# Mutating a minibinder against a squalene/phytoene synthase family protein

The target is a squalene/phytoene synthase family protein from Rhodobacterales.

Target sequence: MSIKPDLRAPLFVLYAFNLEIARAAWASQEPMVGQMRLQFWRDIVTQADENGSARYHEVGRPLAVLIREKRLDTEALDQMITARWWDLNKDGFDAPEAFRAQIEATAGNLMWLSAQALGAGETDRSLAQTWGFAQGLAAWFQAVPELEKRGCRPLYDGRPAAISGLARAALSDLRNTKPPRAPWTMVLRTAWQAEPLLKLAAKEPQRVADGALALSEFHKKRRLFFKALTGRP

Starting binder: HRLTKEEMIRELAKVPGASHEKIHEIVQRAREEGWSREEKLREGMKLRKEMLAAVKEVLRAAGLTPENERRVMEGFSEFLDELEAQL

The two are predicted to dock like this:
């Protein structure tokens, strides 16, 4: 990740938190234990107190400090946690809105919180969430076979045309953003694969079901080189 | 008075933080007072027994079946193990 060292620590805390809540949802075969583990994190986020229940937790304490120091959006943090109910319940999605909300609550909020930690303001929220959604959708498409193996129904409509439509809509939204020349925008580089993966999913949506949605090593190198050359996210 | 599922979850969620804090205190005392390995294990086991007993009372107040209680206790003990590994 090509982010300056002094900006990496907040991102590591948020990414560690994201891993912790994902683990909480899958760590136990008993759903009630998963609910309790998630509630433990909700309490940490709500209290935001480095001297409270989280003070000896290696992720929880730095998270509480970060929330207070950067005035992080605690509603967004809570939404990241509660979105893991989908993992516990394995209910699937009944409508496009529920599917979109799941990705917004997880990847969208993670990008927004990452942007906040690096100095973004409320006027930047929509842009950060759009980039987070694109990254989240691409990653979700890559995860479909594994989610199905776990007994989940990860798509409300798995037909190629529907997958292609989702990919094209996210690409359109991403293309309509204009990132400012602000330091926080370096966080958008974490989503560098979103556009090429979504283009591939739009053109060849069968790759999602086949577990074949991936970039070649040449494509990865070319895209990273271009972003380094221009200095753009 | 039977606890709702939501009340039970909120009460249970408080225990891991309290347990983690108490284990940290035990570890600090053990270091300062020069406890043997056996003394550390005994105090740790005593605390774990107390924490699990508190969890069990909450589960019974919520009316869980014995089979569900056993499964939840097992999963809860695993979570406490994860938190202890950080110390």

All structures and binding effects here are computed predictions, not laboratory measurements.

## Design 1: H24N and R71M

Are H24N and R71M expected to make the starting binder stickier to the target?

Prediction: No, far less sticky. The binder's His24 rests against target Tyr56, while Arg71 grazes target Glu30. The mutations remove a ring and a positive charge that plausibly suit those partners. The variant cannot be placed reliably on the target, and neither mutation can be blamed alone.

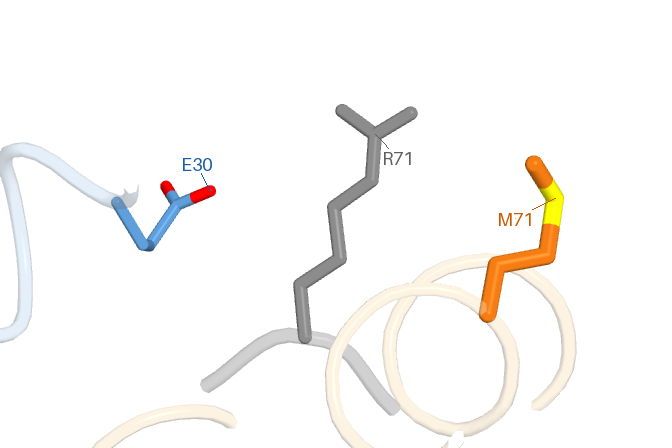
R71M near target Glu30, with the variant laid onto the earlier pose: old side chain gray, new one orange, target residues blue. Dashes in these pictures mark polar contacts in a single prediction; the text counts only contacts that most of the models share.

## Design 2: M8D and L83M

Should the M8D/L83M variant be expected to bind worse than the working design, still the starting binder?

Prediction: Yes, worse. The binder's Met8 lies against target Met32, and Leu83 only brushes target His57. The variant has no dependable pose. A charged aspartate beside a greasy methionine is the likelier problem, though the mutations are not tested separately.

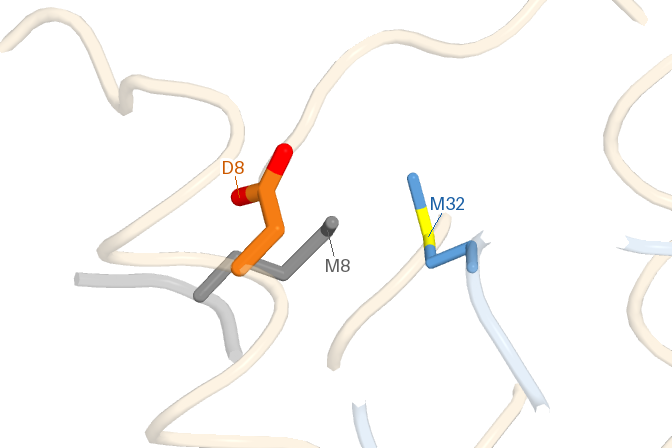
M8D beside target Met32.

## Design 3: P16Y and F79W

Evaluate P16Y with F79W: is the modelled binder better, worse or equivalent?

Prediction: A far better binder. On the binder's first helix, Pro16 contacts target Phe40, whereas Tyr16 also reaches Met36 and Arg37. On the third helix, Phe79 covers those same residues, but Trp79 keeps only Met36. Binder Gln86 also loses its hydrogen bonds to target His57 and the Glu58 backbone.

Tyrosine's broad ring appears to take over this largely hydrophobic patch, although the gain belongs to the pair. Both mutations enter the working design.

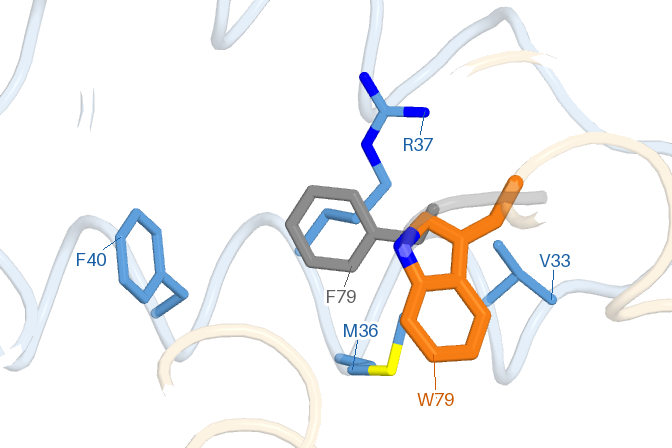
F79W with target Val33, Met36, Arg37 and Phe40.

## Design 4: Y16R and E21Q

Would the Y16R/E21Q variant be predicted to bind better or worse than the working design?

Prediction: Far worse. Binder Tyr16 spans target Met36, Arg37 and Phe40, and Glu21 leans on target Tyr56. After mutation, no convincing complex emerges. Arginine gives up the ring and may bring positive charge close to Arg37, but E21Q could also contribute.

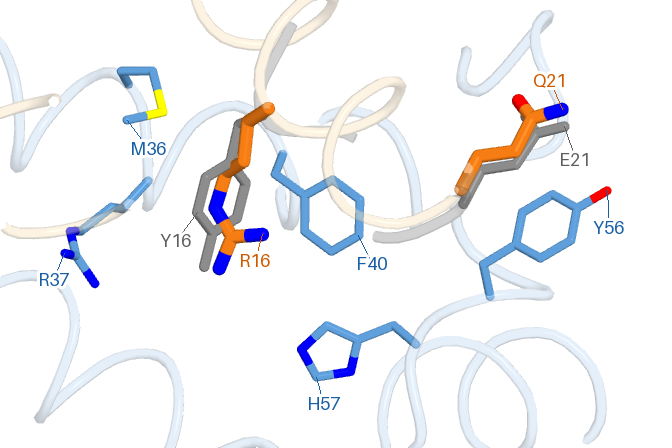
Y16R and E21Q with target Met36, Arg37, Phe40, Tyr56 and His57.

## Design 5: A13V

Does A13V leave predicted binding better or worse than in the working design?

Prediction: Neither; it looks about equal. Ala13, on the binder's first helix, sits against target Gln39 and Phe40. Valine keeps both and adds Met36. The site seems to accept a slightly larger nonpolar group without rewarding it, so alanine stays.

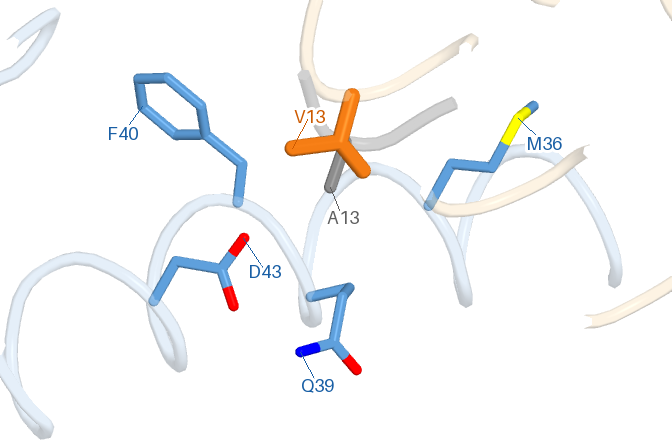
A13V among target Met36, Gln39, Phe40 and Asp43.

## Design 6: E82K

Is E82K expected to make the binder stickier?

Prediction: No, less sticky. Glu82, on the binder's third helix, forms a salt bridge with target Arg37, while lysine finds no lasting partner. Binder His20 also loses target Tyr56, and Trp79 loses Met36. Reversing the charge probably turns attraction into repulsion and unsettles the wider interface. Glutamate stays.

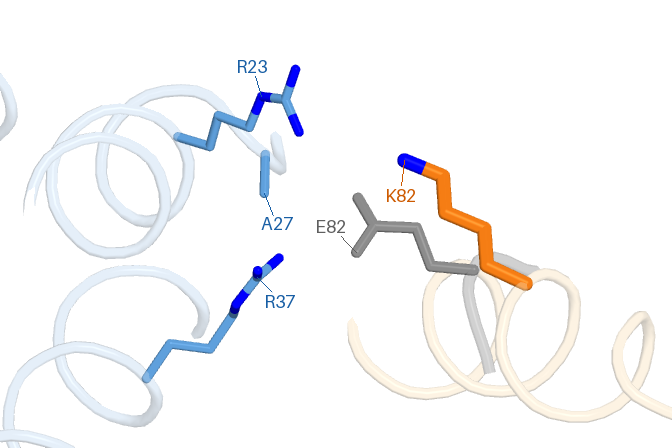
E82K with target Arg23, Ala27 and Arg37.

## Design 7: A18K and E21N

Should the A18K/E21N variant be expected to bind worse than the working design?

Prediction: Yes, worse. Binder Ala18 has no stable contact, and lysine only skims target Asn51 and Ser53. Asn21 keeps Glu21's contact with target Tyr56 and hydrogen-bonds to the Asn51 backbone. The backbone of binder Gly17 gains a hydrogen bond to Ser53.

However, binder His20, Trp79 and Glu82 lose target Tyr56, Met36 and Arg37, respectively. The new peripheral bonds apparently fail to repay those losses, and the pair is dropped.

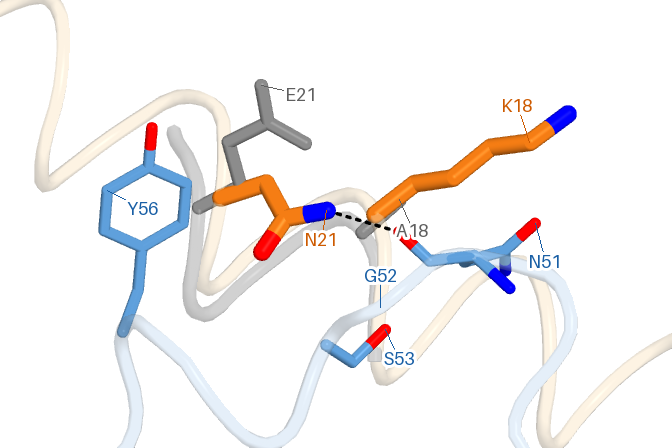
A18K and E21N with target Asn51, Gly52, Ser53 and Tyr56.

## Design 8: G17P and E78H

Evaluate G17P with E78H: is the modelled binder better, worse or equivalent?

Prediction: Equivalent. Binder Gly17 hardly reaches target Phe40 and Ser53, whereas proline's ring settles against both. Glu78 grazes target Ala27, Ser28 and Gln29, but histidine makes no steady contact. Elsewhere, binder Tyr16 gains target His57 and Trp79 gains Val33, while Ala13 loses Phe40. These changes may offset each other, and neither mutation is kept.

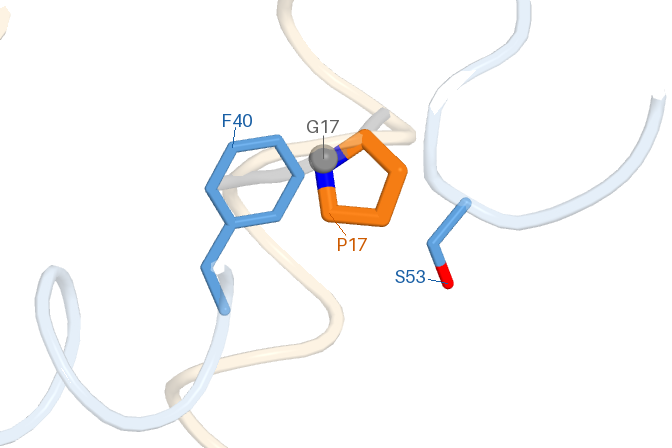
G17P beside target Phe40 and Ser53.

## Design 9: R42Q

Would the R42Q variant be predicted to bind better or worse than the working design?

Prediction: Better. Position 42 lies on the binder's second helix, where neither arginine nor glutamine makes steady contact with the target. Elsewhere, binder His20 gains target Phe40 and Phe76 gains Met32. Removing the charge might subtly adjust the helices, but the contacts do not reveal a cause. R42Q joins the working design.

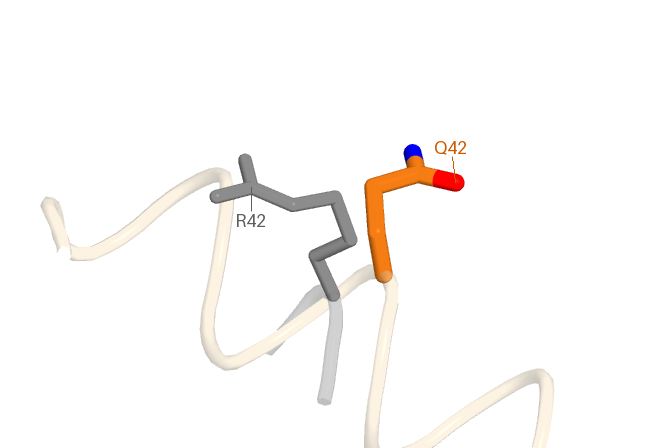
R42Q, with no target residue close enough to be drawn.

## Design 10: Y16R and F76Y

Do Y16R and F76Y leave predicted binding better or worse than in the working design?

Prediction: Far worse. Binder Tyr16 covers target Met36, Arg37 and Phe40, while Phe76 nestles against Met32, Val33 and Met36. The mutations bring a charge and a hydroxyl to this mostly nonpolar surface, and the pose becomes uncertain. Both designs containing Y16R fare badly, which casts suspicion on it without isolating it.

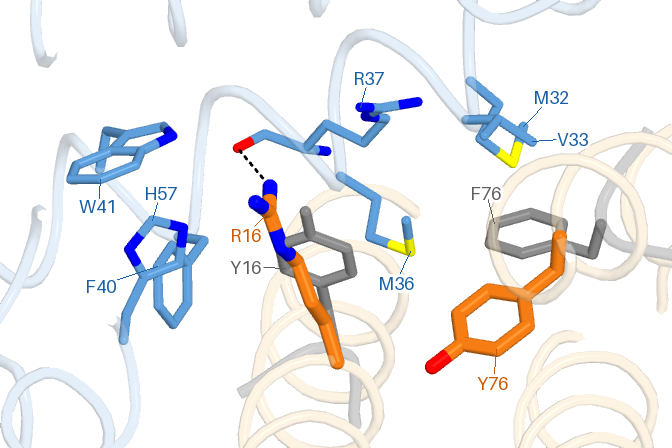
Y16R and F76Y with target Met32, Val33, Met36, Arg37, Phe40, Trp41 and His57.

## Design 11: V72H

Is V72H expected to make the binder stickier?

Prediction: No, about equally sticky. Val72, on the binder's third helix, contacts target Met32. Histidine keeps that contact and hydrogen-bonds to target Glu30, while binder Leu59 closes in on Met32. Binder Arg71, however, loses the salt bridge it makes with Glu30 in the working design. One polar partner seems simply to replace another, so valine stays.

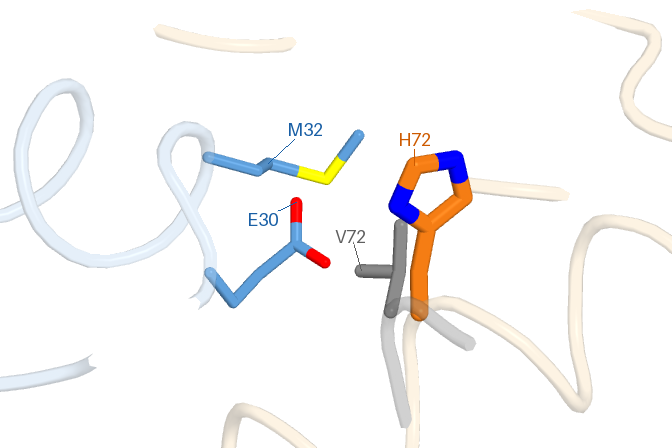
V72H with target Glu30 and Met32.

## Design 12: A13D and L59E

Should the A13D/L59E variant be expected to bind worse than the working design?

Prediction: Yes, far worse. Binder Ala13 fits against target Gln39 and Phe40, and Leu59, on the second helix, lightly touches target Met32. With both made acidic, no reliable pose is found. Either charge could be costly beside a nonpolar surface, and target Asp43 may also repel Asp13.

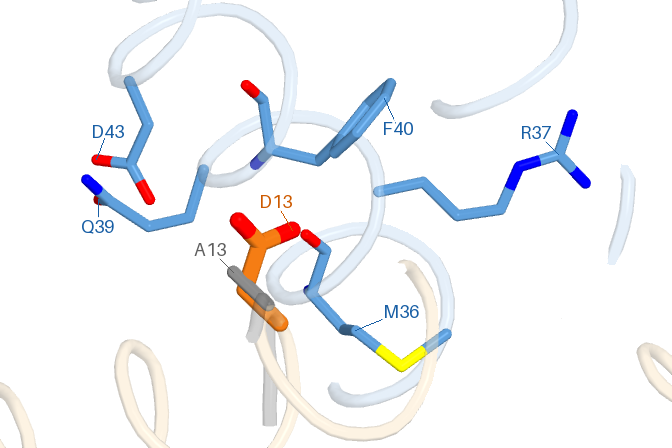
A13D with target Met36, Arg37, Gln39, Phe40 and Asp43, the variant laid onto the earlier pose.

## Design 13: R10Q

Evaluate R10Q: is the modelled binder better, worse or equivalent?

Prediction: Equivalent. Arg10, on the binder's first helix, lies along target Gln39, and glutamine does the same. Binder Phe76 loses target Met32 at no evident cost. A flexible polar side chain seems sufficient here, with or without charge. Arginine stays.

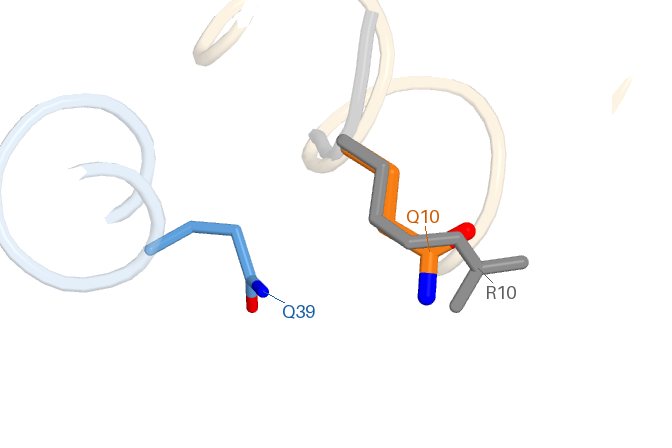
R10Q beside target Gln39.

## Design 14: R10Y

Would the R10Y variant be predicted to bind better or worse than the working design?

Prediction: Far worse. The binder adopts a different pose. Where its Arg10 meets target Gln39, Tyr10 instead contacts target Glu20 and Val59, hydrogen-bonding to Glu20. Since glutamine is tolerated, the bulky, rigid ring is a likelier cause than the lost charge.

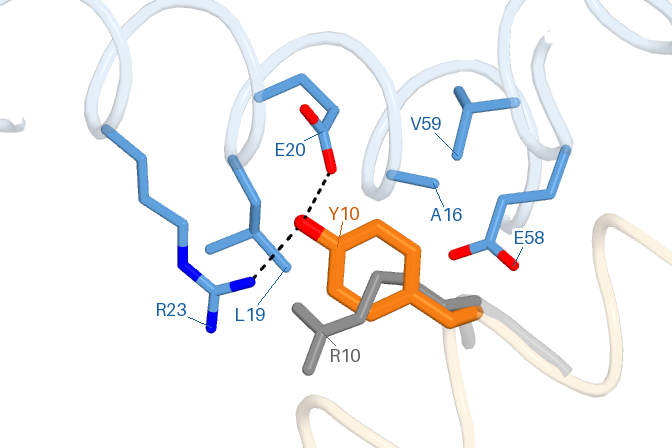
R10Y with target Ala16, Leu19, Glu20, Arg23, Glu58 and Val59, the old binder laid onto the new pose.

## Design 15: A13N

Does A13N leave predicted binding better or worse than in the working design?

Prediction: Far worse. Binder Ala13 sits snugly against target Gln39 and Phe40, but asparagine only skims them, along with Met36 and Asp43. Binder Ile9, Arg10 and Leu12 lose target Gln35, Gln39 and Met32, respectively, which a new salt bridge from binder Glu82 to target Arg23 does not offset. Given that valine fits and the aspartate design fares badly, polarity probably matters more here than a little extra bulk.

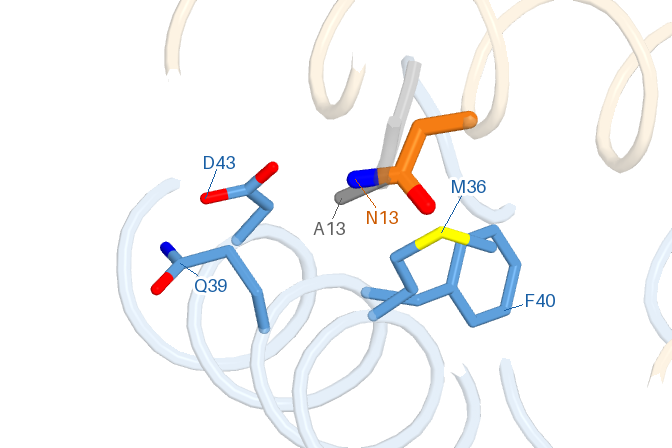
A13N among target Met36, Gln39, Phe40 and Asp43.

## The final design

The best design overall is Design 9, carrying P16Y, F79W and R42Q. It is predicted to bind far better than the starting binder, with a confidently modelled interface.

Final binder: HRLTKEEMIRELAKVYGASHEKIHEIVQRAREEGWSREEKLQEGMKLRKEMLAAVKEVLRAAGLTPENERRVMEGFSEWLDELEAQL

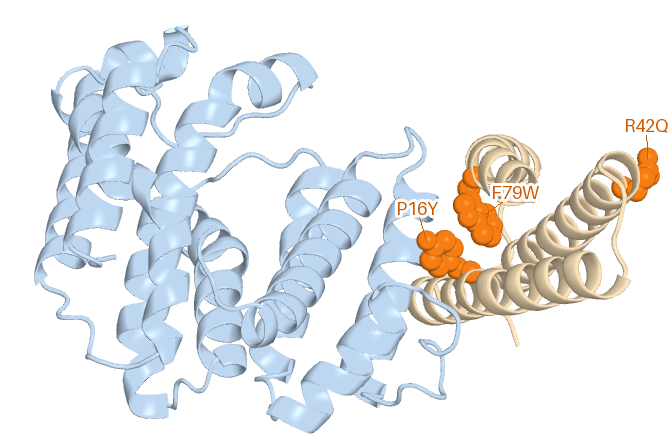
The final complex, with the target pale blue, the binder pale orange and side chains that differ from the start as orange spheres.

## What this target wants

The predictions favor nonpolar coverage of target Met32, Val33, Met36 and Phe40 by the binder's first and third helices. Binder Met8, Ile9, Leu12 and Val72 surround Met32, while aromatic Tyr16, Phe76 and Trp79 converge on Met36. Binder position 13 is best kept small and nonpolar, as alanine or valine.

Around that core, they favor a flexible polar residue at binder position 10, glutamate at 82 and, for unclear reasons, glutamine over arginine at 42. Binder His20, Glu21 and His24 cover target Tyr56, and Arg71 pairs with target Glu30.

They disfavor asparagine at binder position 13, tyrosine at 10 and lysine at 82. Charges at 8, 13, 16 and 59 also look risky, though that evidence comes only from paired mutations. An extra hydrogen bond is no guarantee of better predicted binding when it displaces existing contacts.